# Single edits to a minibinder against an N-acetyltransferase from *Rubrobacter xylanophilus*

The binder covers a surface of this N-acetyltransferase made up of an alanine-rich helix face, an adjacent strand and a hydrophobic stretch near the C-terminus, with arginines around the edges. All structures and binding effects described here are computed, and none has been measured.

Target sequence: MRNNNAMELTVRPVAAENLNDFVALFESRGAPHFCWCTLYRMPDQRLLSNAEKKEAMCNMLHEGIPVGVLAYDGERPIGWCSVAPRETYKRLDRSRTMPRVTPADLPTWTILCFFVLRTYRSKGVAKRLLEGAVAYARAQGAQVIEAYPFDTAGLSSTHRGHSSLFKKAGFRQDGKRWFLETFNFVSLPEKKNGSKT

Starting minibinder (91 residues): MKKPTEYIIEINGKKYKLKVENGSSFKEAVDKGDILFLENDEKDFILVKVGNKLSVFIKPKDEDDYQPLLLVKKSEIINDPDKLLELIAKQ

Structure prediction before any mutation:
Amino acid sequence: MRNNNAMELTVRPVAAENLNDFVALFESRGAPHFCWCTLYRMPDQRLLSNAEKKEAMCNMLHEGIPVGVLAYDGERPIGWCSVAPRETYKRLDRSRTMPRVTPADLPTWTILCFFVLRTYRSKGVAKRLLEGAVAYARAQGAQVIEAYPFDTAGLSSTHRGHSSLFKKAGFRQDGKRWFLETFNFVSLPEKKNGSKT
Amino acid sequence: MKKPTEYIIEINGKKYKLKVENGSSFKEAVDKGDILFLENDEKDFILVKVGNKLSVFIKPKDEDDYQPLLLVKKSEIINDPDKLLELIAKQ
Repeated sequence: MRNNNAMELTVRPVAAENLNDFVALFESRGAPHFCWCTLYRMPDQRLLSNAEKKEAMCNMLHEGIPVGVLAYDGERPIGWCSVAPRETYKRLDRSRTMPRVTPADLPTWTILCFFVLRTYRSKGVAKRLLEGAVAYARAQGAQVIEAYPFDTAGLSSTHRGHSSLFKKAGFRQDGKRWFLETFNFVSLPEKKNGSKT
Repeated sequence: MKKPTEYIIEINGKKYKLKVENGSSFKEAVDKGDILFLENDEKDFILVKVGNKLSVFIKPKDEDDYQPLLLVKKSEIINDPDKLLELIAKQ
């Protein structure tokens, strides 16, 4: 029986400071070499080389476009979840299977991709990535968070995540679309107001 | 030996577990932009820093979805990070 020691699982948004970890995850053996990073972000990513896909994702990050959240075991990047404002996924602009159903001015974020290193699968990494992605989106003003998980049984690694993952996280289902809504935060008082009259 | 990745923090008699990077303090993890997972026996919490604000989300363990709880400016966290943990403990 294999001894499974405790994993130092943490989650962090992709940013300039950890861009090298994002790159290393997707250049590791068995990774999709940025194919999943660009699949929904670009209308025709099939015309790009792997180097061009890498450059496109790095440029999105430098332009301030959210590219998602990373999971770590200690210092090692082990997984990723794509979460961003819906409008930044340019492939969705003409999608018949994933149409926009929220008003155009309602801040809507979409979760479309997961990747977890093979040796870290079935260890709760996808759950932590999803929880982190939802919290990250909400902290940036998302009022709706949506996803289009796969229901196909037997897939060892699904691009859009499995529907059971989203169900357990409290997403409601409407056909192929799964979604969460966000309530207002409670703000702390910044200073005491006194009468000066 | 490496420092633990889980710390037990006691506030007002309640114990909280906090997951951080090995060797990181609470303040260091927040400053890095880590998404922090905090829990006690009754509730789960997620803390997310964006810009100069820290968002706190809460989920009772018998529920499925996190909901917003607190939005705190970073200046209060920098000057008295224990104040944030005390406010969380009151929830």

In the starting model, the binder's sheet lies across the target helix from Arg128 to Gln140. A binder loop meets the target strand at Val11 and Arg12, and the binder's sixth strand runs along target Phe183, Phe185 and Leu188. Each candidate carries one edit to the template, the best design at that point.

## 1. Val48→Glu

Val48→Glu versus the template gives a large advantage in predicted binding to the template. Val48, on the binder's fourth strand, rests against target Ala135, Tyr136 and Ala139, whereas the candidate cannot be placed reliably. A carboxylate on this largely nonpolar patch would probably lose its water without gaining a partner.

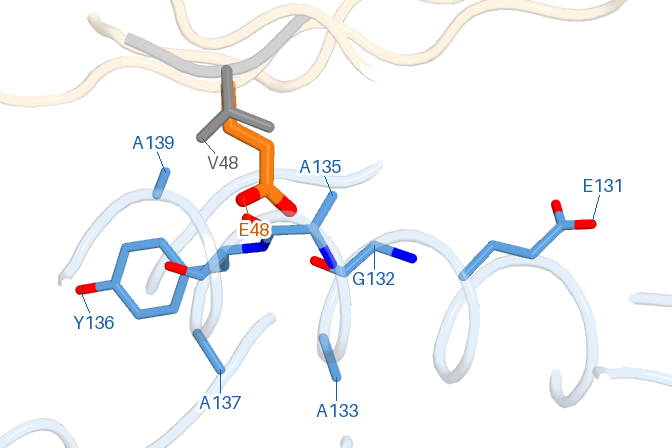
Val48→Glu, laid onto the template's pose near target Ala135, Tyr136 and Ala139, with the old side chain in gray, the new one in orange and target residues in blue. Only one of the repeated predictions is pictured each time, with dashes for its possible hydrogen bonds; the text follows the consensus of the predictions, so the two can differ.

## 2. Ser55→Ile

On this prediction, Ser55→Ile would make binding much weaker. Ser55, on the binder's fifth strand, sits against target Ala139 and Phe185, and with isoleucine no dependable complex emerges. The gap may be too narrow for a branched side chain, even a hydrophobic one.

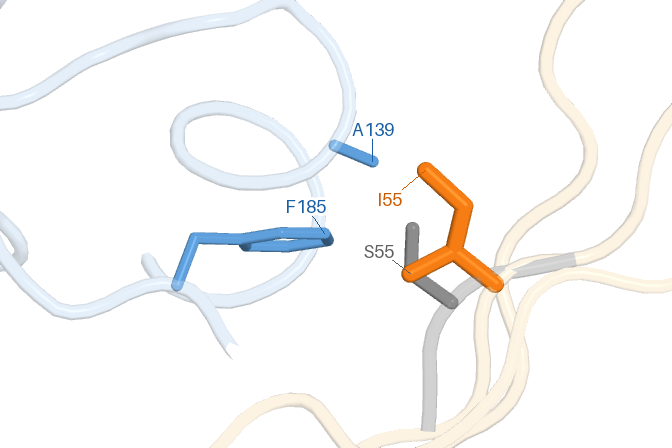
Ser55→Ile beside target Ala139 and Phe185.

## 3. Phe37→Tyr

The Phe37→Tyr candidate is expected to be a far weaker binder than the template. Phe37, on the binder's third strand, lies against target Val11 and Arg128. Tyrosine adds only a hydroxyl, yet the placement becomes uncertain, suggesting that the site poorly accommodates extra length or polarity at the ring's tip.

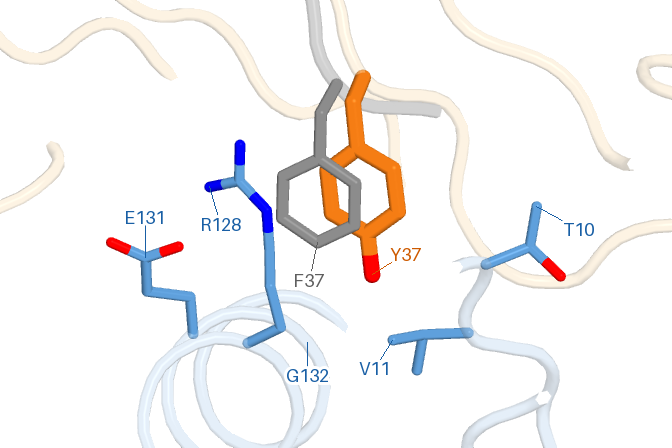
Phe37→Tyr, laid onto the template's pose near target Val11, Arg128 and Glu131.

## 4. Phe57→Met

For Phe57→Met, modelled binding favors the template by a clear margin. Phe57, on the binder's fifth strand, bridges target Ala135, Arg138, Ala139 and Phe185. The candidate has no well-defined position on the target. Methionine is also hydrophobic, but its flexible chain probably cannot replace the broad, rigid face of a ring.

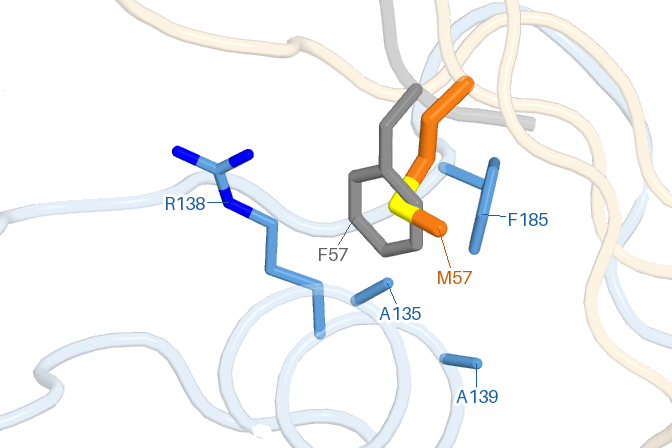
Phe57→Met among target Ala135, Arg138, Ala139 and Phe185.

## 5. Ser55→Ala

Ser55→Ala is predicted to make binding much stronger. Where serine presses on target Ala139 and Phe185, alanine only grazes them. The binder also shifts, so that its Val48 leaves target Tyr136 and its Val50 leaves target Gln140.

Added contact at the edited position therefore does not explain the gain. Removing a hydroxyl from a tight, nonpolar gap may let the sheet settle more comfortably, which would fit the result with the bulkier isoleucine. This candidate becomes the template.

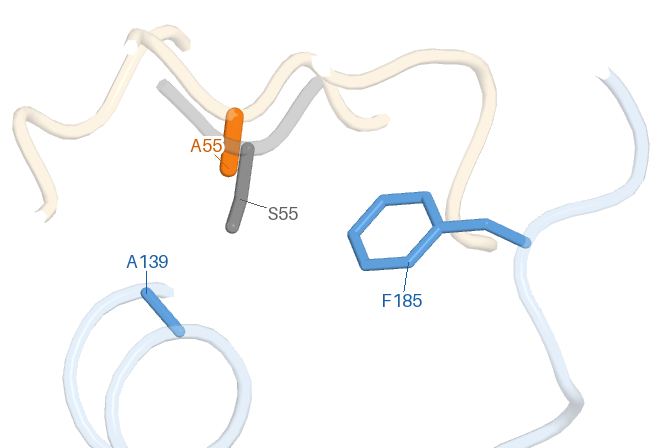
Ser55→Ala beside target Ala139 and Phe185.

## 6. Lys19→Ser

Set against the new template, the Lys19→Ser candidate is a much weaker binder in the model. Lys19, on the binder's second strand, lay near target Arg128 in the starting design, but here neither it nor the serine holds a lasting contact. Binder Phe37 even regains its packing on target Val11. The contacts do not account for the loss.

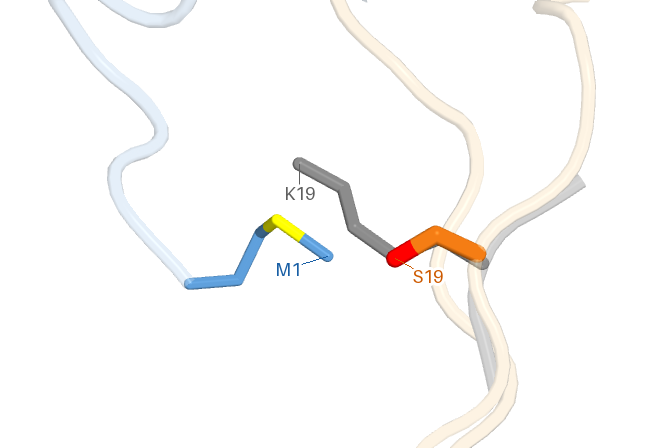
Lys19→Ser, with target Met1 drawn.

## 7. Phe37→Asp

Comparing Phe37→Asp with the template, predicted binding strongly favors the template. The binder's ring now rests on target Arg128 and Glu131, and aspartate leaves the complex without a reliable arrangement. Although it could in principle pair with the arginine, it gives up the ring's nonpolar surface and brings negative charge toward the glutamate.

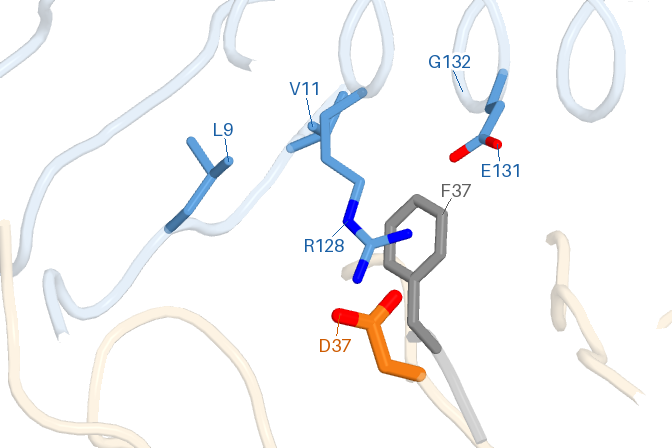
Phe37→Asp, laid onto the template's pose near target Val11, Arg128 and Glu131.

## 8. Phe37→Trp

According to the computation, Phe37→Trp would weaken binding greatly. The packing of phenylalanine on target Arg128 and Glu131 again gives way to an uncertain placement. Together with the tyrosine and aspartate results, this suggests that aromatic character alone is insufficient and that the site suits a nonpolar ring of phenylalanine's size.

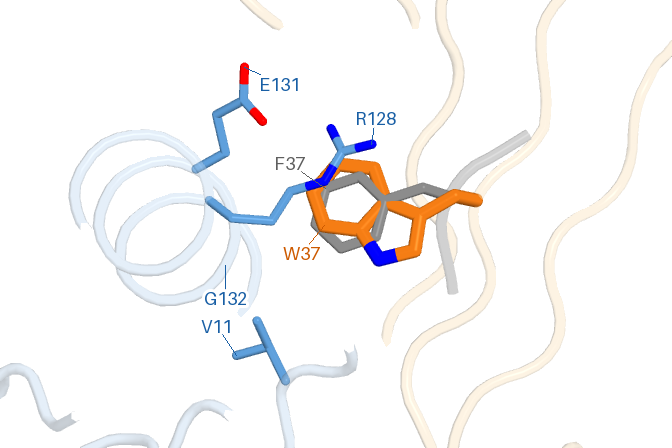
Phe37→Trp, laid onto the template's pose near target Val11, Arg128, Glu131 and Gly132.

## 9. Gln67→Tyr

The Gln67→Tyr candidate is modelled as a far weaker binder than the template. Gln67, on the binder's sixth strand, leans on target Phe183. Tyrosine might seem a natural partner for that ring, but the candidate finds no convincing fit. Its bulk and stiffness may be responsible, though the contacts do not establish this.

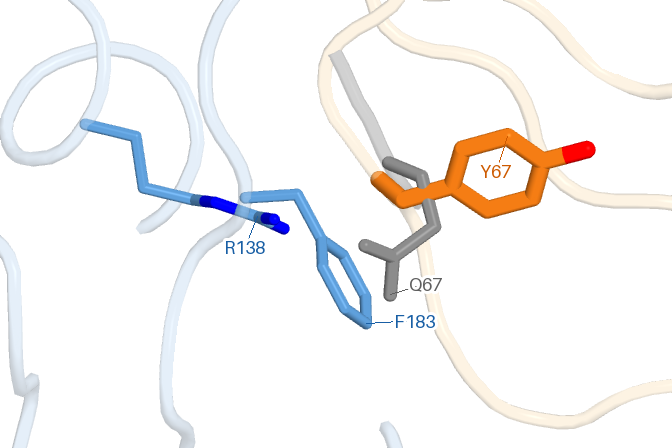
Gln67→Tyr near target Arg138 and Phe183.

## 10. Asp65→Leu

With Asp65→Leu, the template holds a wide advantage in computed binding. Asp65, in a binder loop, forms a salt bridge with target Arg138 and touches target Leu180. Leucine keeps the Leu180 contact but cannot pair with the arginine, and the binder moves. The charge pair appears to matter more than a hydrophobic match.

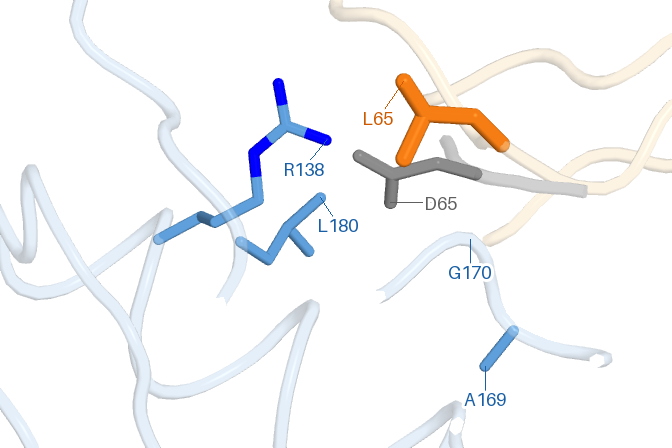
Asp65→Leu near target Arg138 and Leu180.

## 11. Glu21→Gly

On this prediction, Glu21→Gly would make binding stronger. Glu21, in a binder loop, forms a salt bridge with target Arg12. Glycine gives that up and only brushes target Glu8 and Thr10, while binder Lys32 comes to rest against Arg12.

Glycine may free the loop to fit along the target strand, or remove an unfavorable charge near target Glu8. The lost salt bridge may also be dispensable because binder Asp34 pairs with the same arginine. This candidate becomes the template.

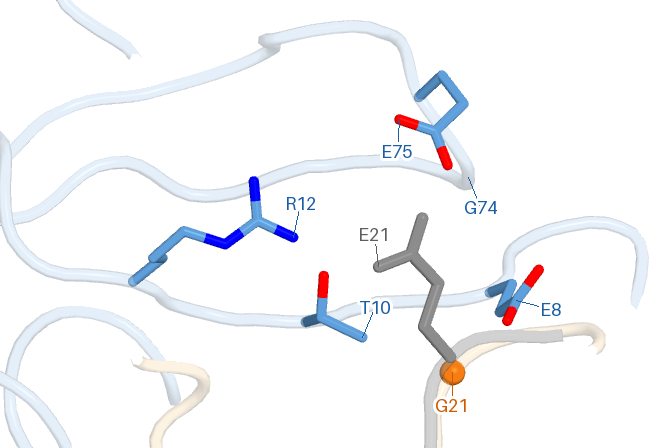
Glu21→Gly near target Glu8, Thr10 and Arg12.

## 12. Lys32→Glu

Relative to the new template, the Lys32→Glu candidate is expected to bind far more weakly. Lys32, on the binder's first helix, packs against target Arg12 despite their like charges, so glutamate looks complementary. The binder instead adopts a different orientation, with Glu32 against target Arg118 and a backbone hydrogen bond to target Arg121. Lysine's long aliphatic stem may be useful here, or the new charge may favor a competing basic patch.

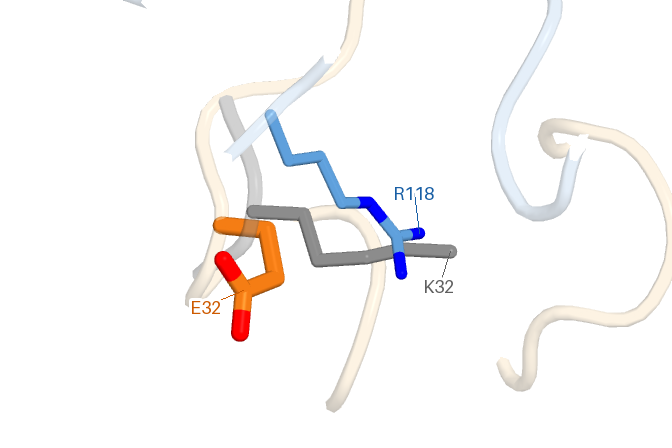
Lys32→Glu near target Arg118, with the template binder laid onto the candidate's pose.

## 13. Ile35→Thr

Ile35→Thr versus the template comes out heavily in the template's favor for predicted binding. Ile35, in a binder loop, makes a backbone-to-backbone hydrogen bond with target Val11 and nestles against Val11, Pro13 and Gly132. The threonine candidate cannot be positioned with confidence. Its backbone could form the same bond, so the smaller, more polar side chain is the likely cause.

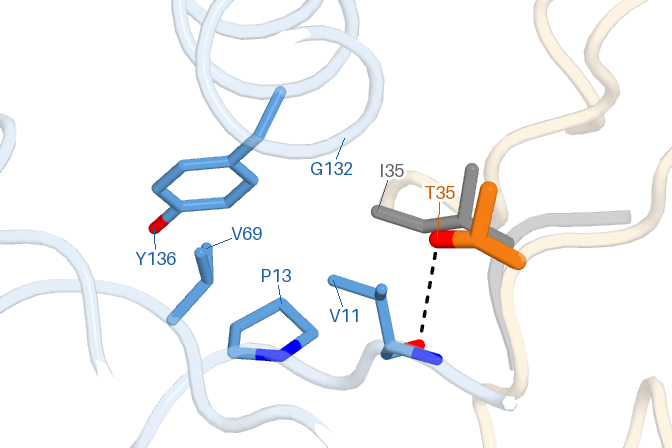
Ile35→Thr among target Val11, Pro13 and Gly132.

## 14. Lys73→Asp

Lys73→Asp would leave modelled binding about the same. Neither side chain at this position on the binder's sixth strand engages the target consistently, which probably explains why a charge reversal is tolerated. The template keeps its lysine.

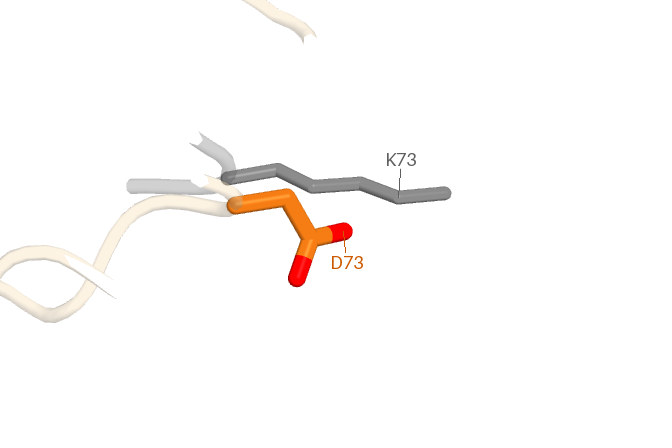
Lys73→Asp, with no target residue close enough to be drawn.

## 15. Asp82→Glu

The Asp82→Glu candidate and the template are roughly equivalent binders by prediction. The position lies on the binder's second helix and has no persistent target contact before or after the edit, which preserves the charge and adds only a methylene. The template keeps its aspartate.

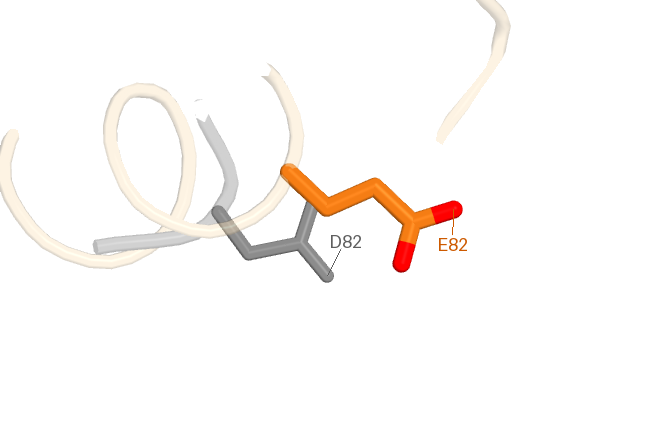
Asp82→Glu, with no target residue near enough to be shown.

## 16. Ala55→Glu

For Ala55→Glu, the advantage in computed binding goes to the template by a large margin. Binder Ala55 makes only glancing contact with target Ala139, and with glutamate the model yields no trustworthy complex. A long, charged side chain probably suits this gap poorly, consistent with the order of alanine, serine and isoleucine.

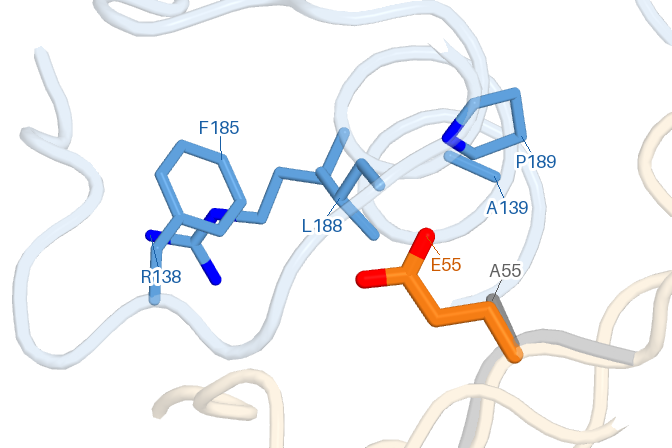
Ala55→Glu, laid onto the template's pose near target Arg138, Ala139 and Phe185.

## 17. Val50→Pro

Val50→Pro is predicted to weaken binding sharply. Val50, on the binder's fourth strand, contacts target Ala139, while the candidate's position remains unresolved. Proline lacks a backbone NH and restricts backbone angles, so it may distort the sheet that faces the target helix.

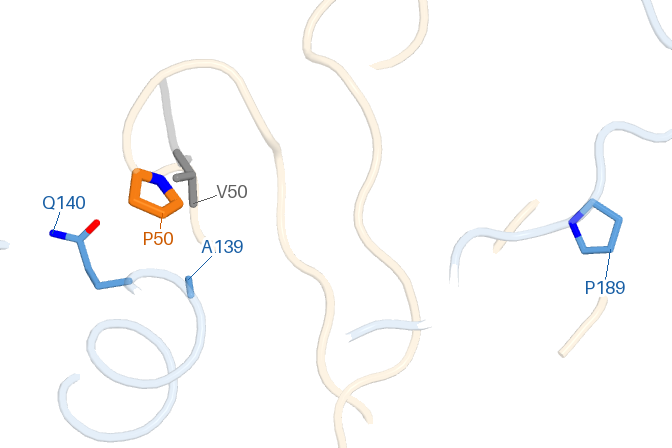
Val50→Pro near target Ala139, Gln140 and Pro189.

## The best design

The best design combines Ser55→Ala and Glu21→Gly. It is predicted to bind far better than the starting design, and its interface is modelled with confidence.

Final sequence: MKKPTEYIIEINGKKYKLKVGNGSSFKEAVDKGDILFLENDEKDFILVKVGNKLAVFIKPKDEDDYQPLLLVKKSEIINDPDKLLELIAKQ

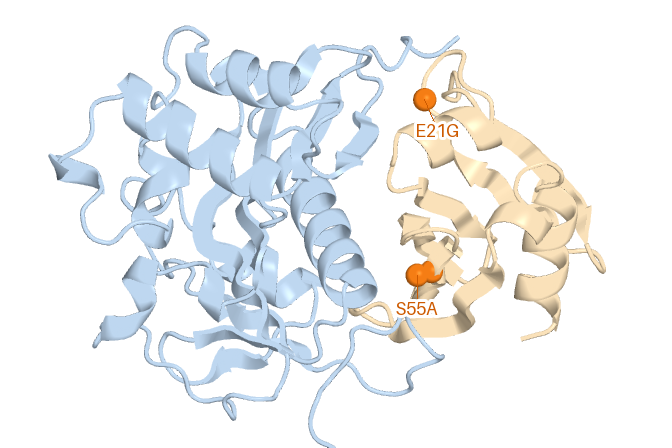
The whole final complex, with the target in pale blue, the binder in pale orange and the side chains changed by Ser55→Ala and Glu21→Gly as orange spheres.

## What the predictions favor on this target

The predictions favor a close, nonpolar fit over the target helix. Binder Ile46, Val48, Val50 and Phe57 together cover target Ala135 and Ala139, with phenylalanine preferred to methionine at 57 and a small, nonpolar alanine preferred at 55. Binder position 37 favors phenylalanine against target Arg128 and Glu131.

Along the target strand, the models favor isoleucine at binder position 35 against target Val11, Pro13 and Gly132, and glycine at 21. Binder Asn22 contacts target Glu8, while binder Lys32 and Asp34 meet target Arg12. At the other edge, binder Asp65 supplies the favored acid for target Arg138, and binder Tyr66 makes a backbone hydrogen bond to that arginine. Binder Pro68 and Leu71 cover the target's C-terminal stretch, including Phe185 and Leu188. The roles of Asn22, Asp34, Ile46, Tyr66, Pro68 and Leu71 rest on modelled contacts alone, since none was edited.

The predictions disfavor acids at binder positions 32, 37, 48 and 55, added bulk at 37, 55 and 67, threonine at 35 and proline at 50. They also favor keeping binder Lys19, for reasons its contacts do not reveal. Charge pairs are best judged individually, because the models reward keeping the binder's acid at 65 but replacing the one at 21 with glycine.